# Nanobody mutations against phosphatase YqaB

The target is phosphatase YqaB from Sphingobacteriaceae: MSPESQRKFEVLNLLAESYDALLFDVDGTLADNMDAHKQAYKAAAEHYGVQLDVTIIDETAGWPTVAVAEEISKRYGVPFDYEEFSTLKSTIFRDEYVFKTKPVDYVVEHLKYQKGRKLIGAVSGGTRTTLSMTLSTIGVWDDLETLVCAGDTPEGKPSPQPFLLAASQLNIAPERCLVYEDGSPGVEGAKAAGMGWVRVDEL

The starting nanobody, numbered sequentially like the target: DVQLVESGGGLVQPGGSLRLSCAASESIFKDKIMAWYRQGPGEQRELVAVITPQGIATYADSVKGRFTISRDNAKNMVYLLMSNLRPEDTAVYYCNRAGSEPWGQGTQVTVSS

Folding the sequences together gives this model.
Amino acid sequence: MSPESQRKFEVLNLLAESYDALLFDVDGTLADNMDAHKQAYKAAAEHYGVQLDVTIIDETAGWPTVAVAEEISKRYGVPFDYEEFSTLKSTIFRDEYVFKTKPVDYVVEHLKYQKGRKLIGAVSGGTRTTLSMTLSTIGVWDDLETLVCAGDTPEGKPSPQPFLLAASQLNIAPERCLVYEDGSPGVEGAKAAGMGWVRVDEL
Amino acid sequence: DVQLVESGGGLVQPGGSLRLSCAASESIFKDKIMAWYRQGPGEQRELVAVITPQGIATYADSVKGRFTISRDNAKNMVYLLMSNLRPEDTAVYYCNRAGSEPWGQGTQVTVSS
């Protein structure tokens, strides 16, 4: 790792000492793939005649893909089947981008260092199929003790529900969990769950 | 404009105490993890303590039980209370947003025998 990434890795390790469980967001946190997701959404939207301003993707970071599709339909006033949109976006992402995914080096190294020392889980708005491919590509799939995906709770981020489910599956009190995020909805969910949190993209 | 200003360093006898302060711009400070680093003579800059926006503090083993990091979110301030100081604590101390640019000028702490 670069000297800068090494410093970030050391900060993350020190922060984790106060916690028993570490809960990672995937896209933009473990995986350096947010631009790829934006391109997949843009291509899917073009199929329905929408020239998407991808800033909506930043605002909805961590939302389930179907929820993002609904928000796009509402903002642009273009009706379409949200599940069809979600399927198209996911197909484009899996076909064009997922196997090119690079890790965020200081976050993945932090996760691997903490494996066996802390309980490790992931909380994401992505589908299990897409996430399994992403996590396998960056080499962390086998390191996770739990994964909470789209549809595992009635409400996704910024609701605390997916975070509370992850903590329950690990049998750890929420206040003993540290959440790693790159987006505002995930931070809001972590706060509402009573958990610690860190914005890894702003280290 | 200066975005980070460390102060409160000085010369102190072993066993003494000092309180360091860091004034940061809102853009550096708000909702960010803040940290103290130190760099001794001929050494690399090392992480000493971190504090989350929620006020959760964690320390390097070399300073646990002797140093206390705190923050005042209303004033964009970070503090380091150093107690029971030792000669090996002699360094330039820097306040920083978790190892990111920019760095301040630092404040010198000298613990003389």

All structures and binding effects here were predicted by computation, and none was measured in a laboratory.

## CDR1 and the loops beside it

Round 1 combined K32H and I33F in the binder's CDR1. K32 had packed against target E202 and formed a salt bridge with it, while I33 lay against target L15 and V198. Relative to the starting design, predicted affinity was sharply lowered. The variant could not be placed reliably on the target. Histidine is mostly neutral and phenylalanine is bulky, so lost charge, crowding or both may have been responsible.

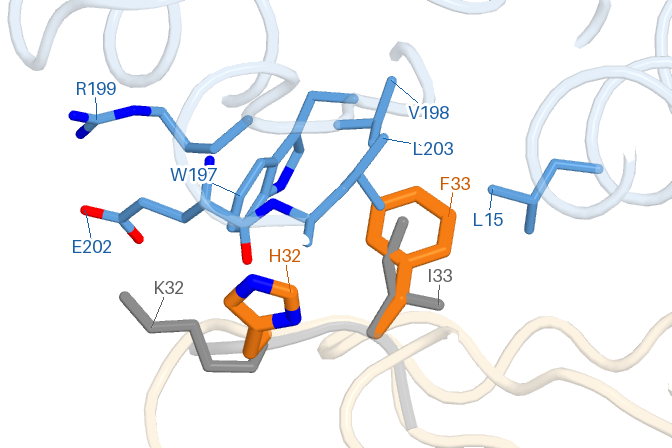
K32H and I33F laid onto the earlier pose near target L15, V198 and E202, with old side chains gray, new ones orange and target residues blue. In every panel, a dashed line is a polar contact in that particular model; a bond that most other predictions lack is treated as absent in the text.

Round 2 tried A98I in CDR3, where the alanine only grazed target V11 and L203. The predicted outcome for engagement of the target was a large loss. No convincing pose emerged. Such light contact can look like an empty pocket, but there was probably too little room for a branched side chain.

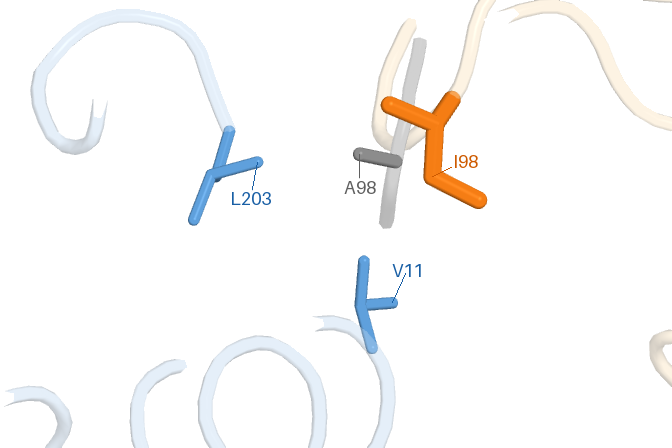
A98I with target V11 and L203.

Round 3 paired I56N in CDR2 with A98V. I56 had rested on target Y19, and A98 had its light contact with target V11 and L203. Binding was modelled for the pair, which hurt it. The pose was uncertain, and either a polar residue beside the aromatic ring or extra bulk at 98 could have been the cause.

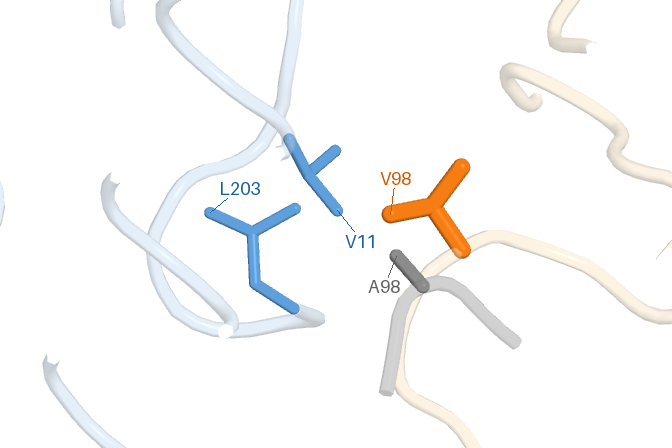
A98V with target V11 and L203.

Round 4 made D31T in CDR1, replacing an aspartate that just brushed target W197. Predicted affinity was neither raised nor lowered to any real extent. T31 brushed target E202 instead, while binder A98 settled against target L203 and binder W103 against target R7. Those contacts brought no clear benefit, and position 31 appeared to be peripheral.

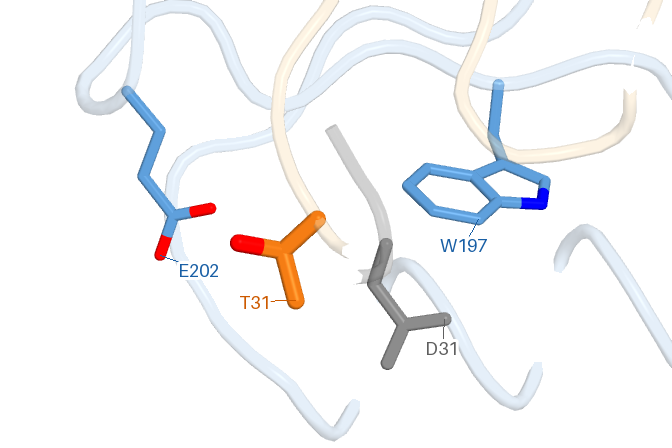
D31T with target W197 and E202.

Round 5 tested I33L, changing the isoleucine that sat against target L15 and V198. The computed outcome was essentially no change. Leucine kept L15 and traded V198 for target V11, suggesting that this greasy patch accepted either shape of a similarly sized aliphatic residue.

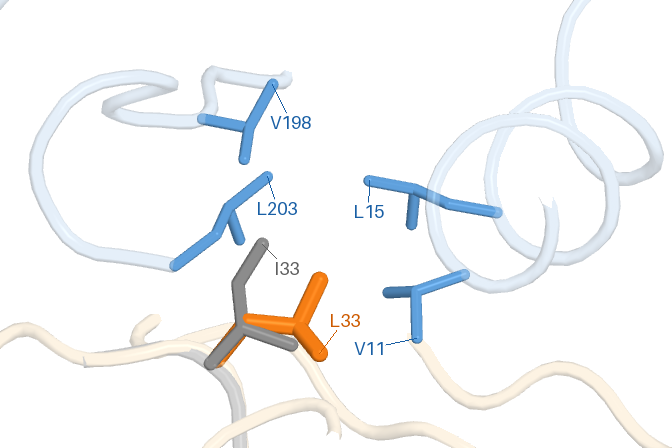
I33L among target V11, L15, V198 and L203.

Round 6 combined I33L with Y59F in CDR2. Besides I33's contacts with target L15 and V198, this involved Y59's faint ones with target L14 and E17. The pair neither helped nor hurt modelled binding appreciably. L33 packed on L15, and F59 only skimmed L14, so the tyrosine hydroxyl seemed to contribute little. The starting design remained the incumbent.

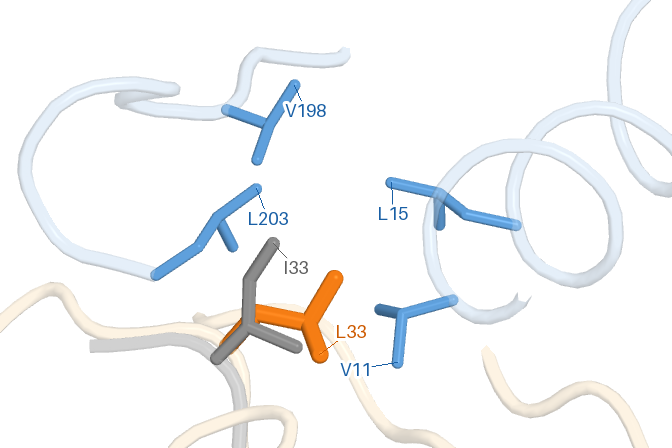
I33L with target V11, L15, V198 and L203.

## CDR3 and the two ends of the target chain

Round 7 took A98V alone, at the alanine bordering target V11 and L203. Against the incumbent, predicted affinity was lowered. Again there was no dependable pose. Valine was therefore enough to produce a loss like that of round 3, leaving the effect of I56N unresolved. Even a modest branch seemed too much for this spot.

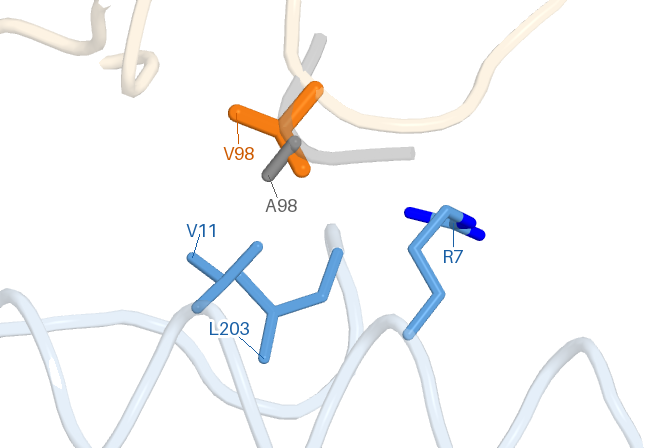
A98V near target R7, V11 and L203.

Round 8 introduced R97P and G99F. R97 had hydrogen bonded to the backbone of target E202, and the backbone of G99 to target R7. The predicted result for engagement was a loss. The variant found no well-defined position on the target. Proline removes a charged hydrogen bond donor and constrains the loop, while phenylalanine adds a ring where there was no side chain. Either could have disturbed CDR3.

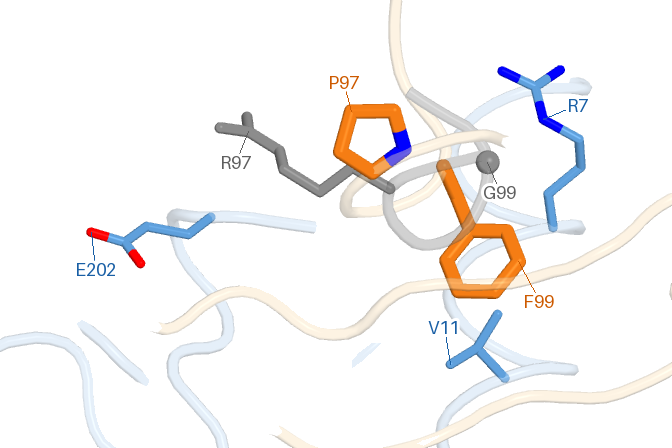
R97P and G99F with target R7, V11 and E202.

Round 9 brought D31G and G99S together. D31 lay at the edge of target W197, and G99 made its backbone hydrogen bond to target R7. In the binding calculation the pair helped, and it became the incumbent. S99 kept that bond and added packing against target K8, binder W103 packed on R7, and G31 made only slight contact with target E202. A small polar residue may have suited the charged face of the target's first helix, though neither mutation was tested alone.

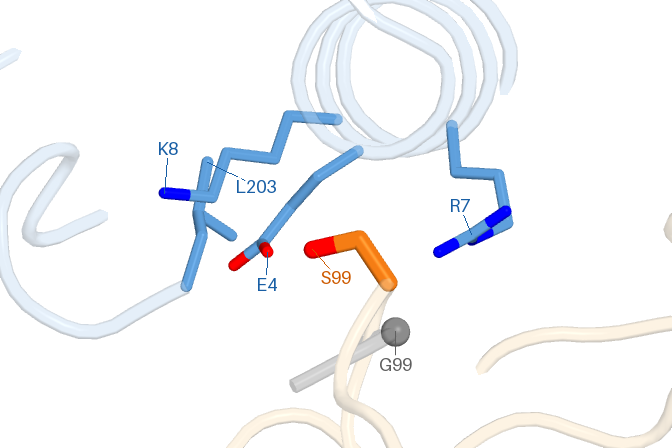
G99S with target E4, R7, K8 and L203.

## CDR2 and CDR3 along the target's first helix

Round 10 made T58N in CDR2. The threonine had packed on target L14 and hydrogen bonded to target S18, just past the end of the helix. Predicted affinity was greatly raised, and the mutation was carried forward. N58 preserved both interactions and added a hydrogen bond to the backbone of L14.

Elsewhere, binder K32 gained a hydrogen bond to the backbone of target D201, and binder I33 formed a backbone-to-backbone bond with target E202, although binder S99 lost its bond to target R7. The amide's longer reach may have let the whole nanobody seat differently, so the benefit need not have come from the local bond alone.

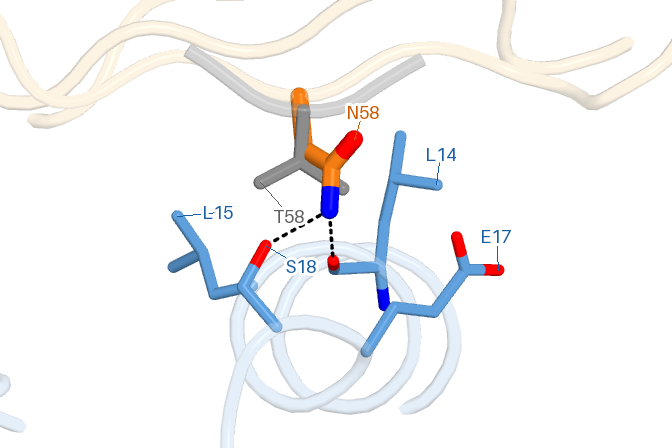
T58N with target L14, L15, E17 and S18.

Round 11 tried V50R in CDR2, where valine nestled against target L14 and L15. The computed outcome was a heavy loss. No trustworthy pose was found, plausibly because a long, charged side chain could not fit against the two leucines.

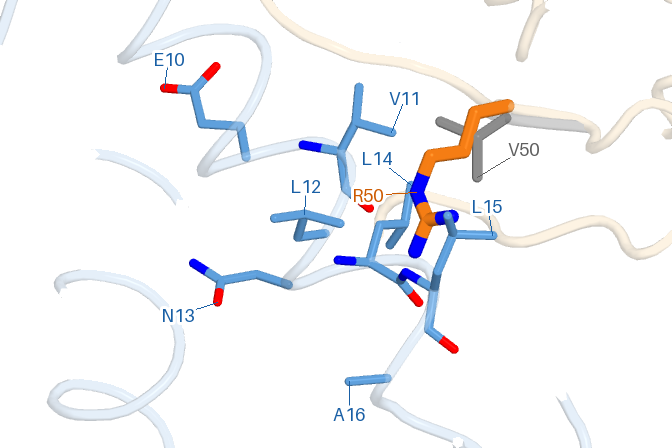
V50R laid onto the earlier pose beside target V11, L14 and L15.

Round 12 reversed a CDR3 charge with R97E. In the incumbent, R97 by now only grazed target L203. Binding was modelled for the mutation, which hurt it badly. E97 made no consistent contact, and the bonds from binder K32 and I33 to the backbone of target D201 and E202 disappeared. An acid may have been repelled by that acidic tail, or the arginine may have supported the neighboring loops. Its own slight contact did not explain so large an effect.

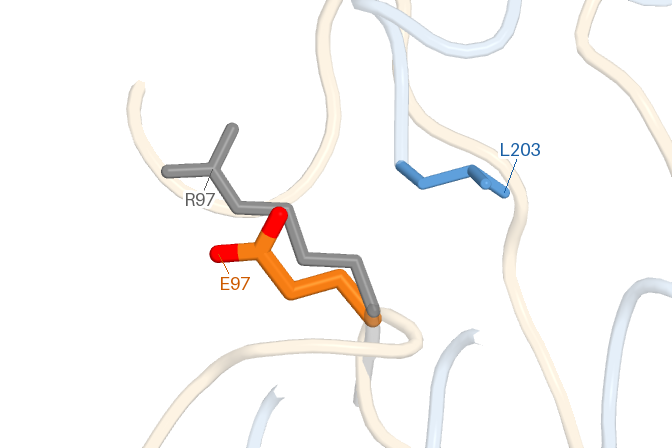
R97E with target L203.

Round 13 returned to the valine against target L14 and L15 with V50Y. Relative to the incumbent, predicted affinity fell steeply. This variant also lacked a reliable pose. Since tyrosine is uncharged, excess size was the simplest explanation shared with V50R.

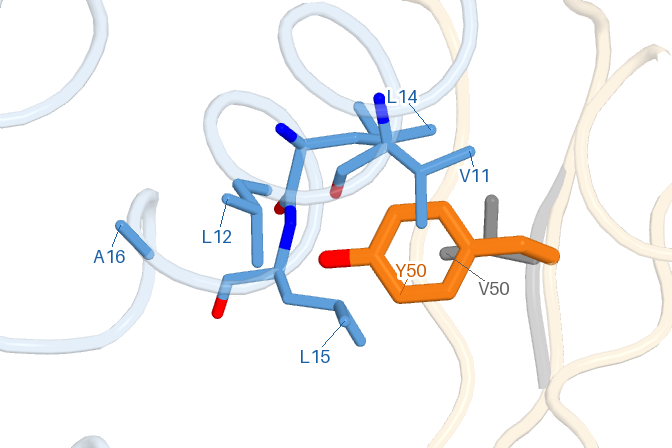
V50Y laid onto the earlier pose beside target V11, L14 and L15.

Round 14 combined A98Q and S99F. At this stage A98 packed on target R7 and K8 and hydrogen bonded to R7 through its backbone, while S99 packed on target E4 and hydrogen bonded to the backbone of target L203. The predicted outcome for engagement was a large loss. The binder's placement became uncertain. Both mutations added bulk to a closely fitted loop, and phenylalanine also removed a hydroxyl, but their shares could not be separated.

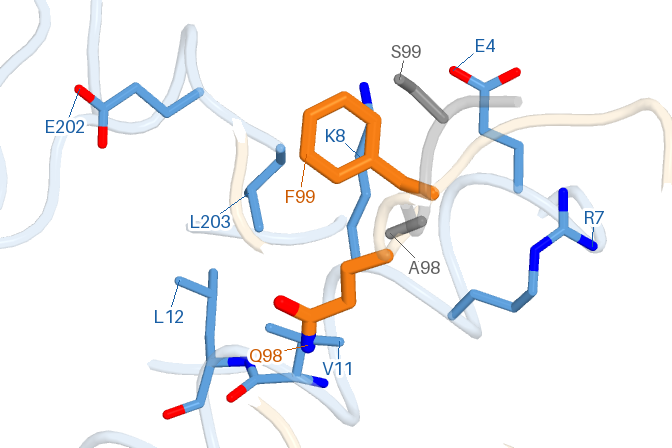
A98Q and S99F laid onto the earlier pose near target E4, R7, K8 and L203.

Round 15 paired P53R and N58K in CDR2. P53 now packed on target E202, while N58 packed on target L14 and hydrogen bonded to its backbone and to target S18. The pair helped predicted binding and was kept. R53 retained the packing on E202 and added a salt bridge. K58 gave up the bond to the L14 backbone, kept the one to S18, and packed on both L14 and target L15. Arginine's charge suited the acidic tail, and lysine's hydrocarbon stem suited the leucines, but neither could be credited alone.

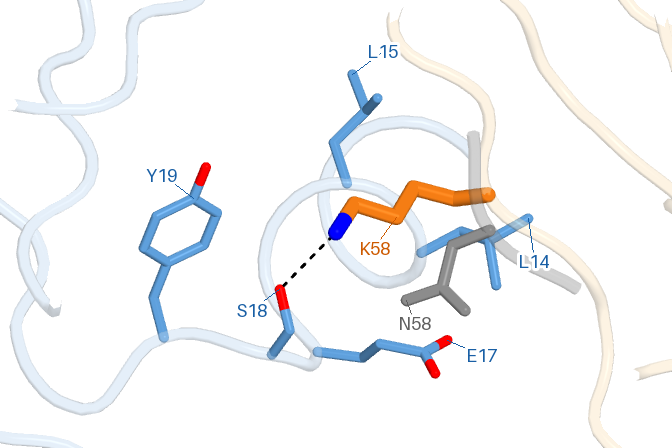
N58K with target L14, L15, E17, S18 and Y19.

## The interface as a whole

The best design overall came from round 15 and carried D31G, P53R, T58K (by way of asparagine) and G99S: DVQLVESGGGLVQPGGSLRLSCAASESIFKGKIMAWYRQGPGEQRELVAVITRQGIAKYADSVKGRFTISRDNAKNMVYLLMSNLRPEDTAVYYCNRASSEPWGQGTQVTVSS

It was predicted to bind far better than the starting nanobody, with a confidently modelled interface.

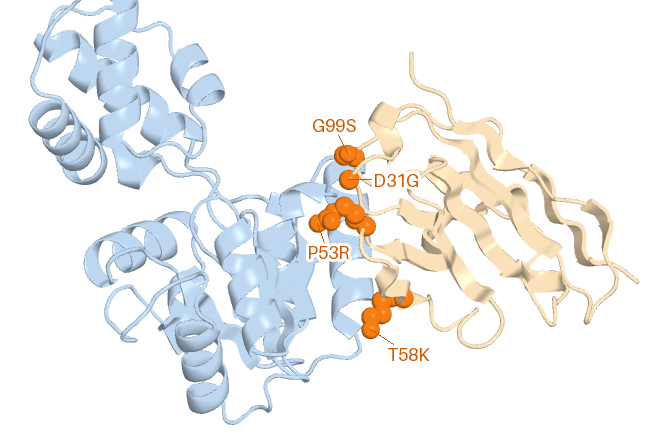
The final complex, with the target pale blue, the binder pale orange and side chains that differ from the start as orange spheres.

Along the target's first helix, the predictions favored compact hydrophobic packing. Binder V50 covered target L14 and L15, with framework L47 alongside on target E10, V11 and L14. Binder position 58 did well with asparagine and, together with R53, with lysine, both of which packed on L14 while hydrogen bonding to target S18.

At the target's acidic tail, they favored positive residues and backbone hydrogen bonds. Binder K32 bonded to the backbone of target D201, I33 paired with the backbone of target E202, and R53 formed a salt bridge with E202. Leucine was tolerated at 33 in the starting design, and arginine was worth keeping at 97 despite its slight contact.

Around target R7 and K8, they favored small CDR3 residues, alanine at 98 and serine at 99, with binder Y37 and W103 packing on R7 and binder E101 pairing with its charge. The changes to avoid, on these predictions, were large residues at 50, branching at 98 and an acid at 97. Phenylalanine at 33 or 99 was also suspect, though it was only tried alongside other mutations.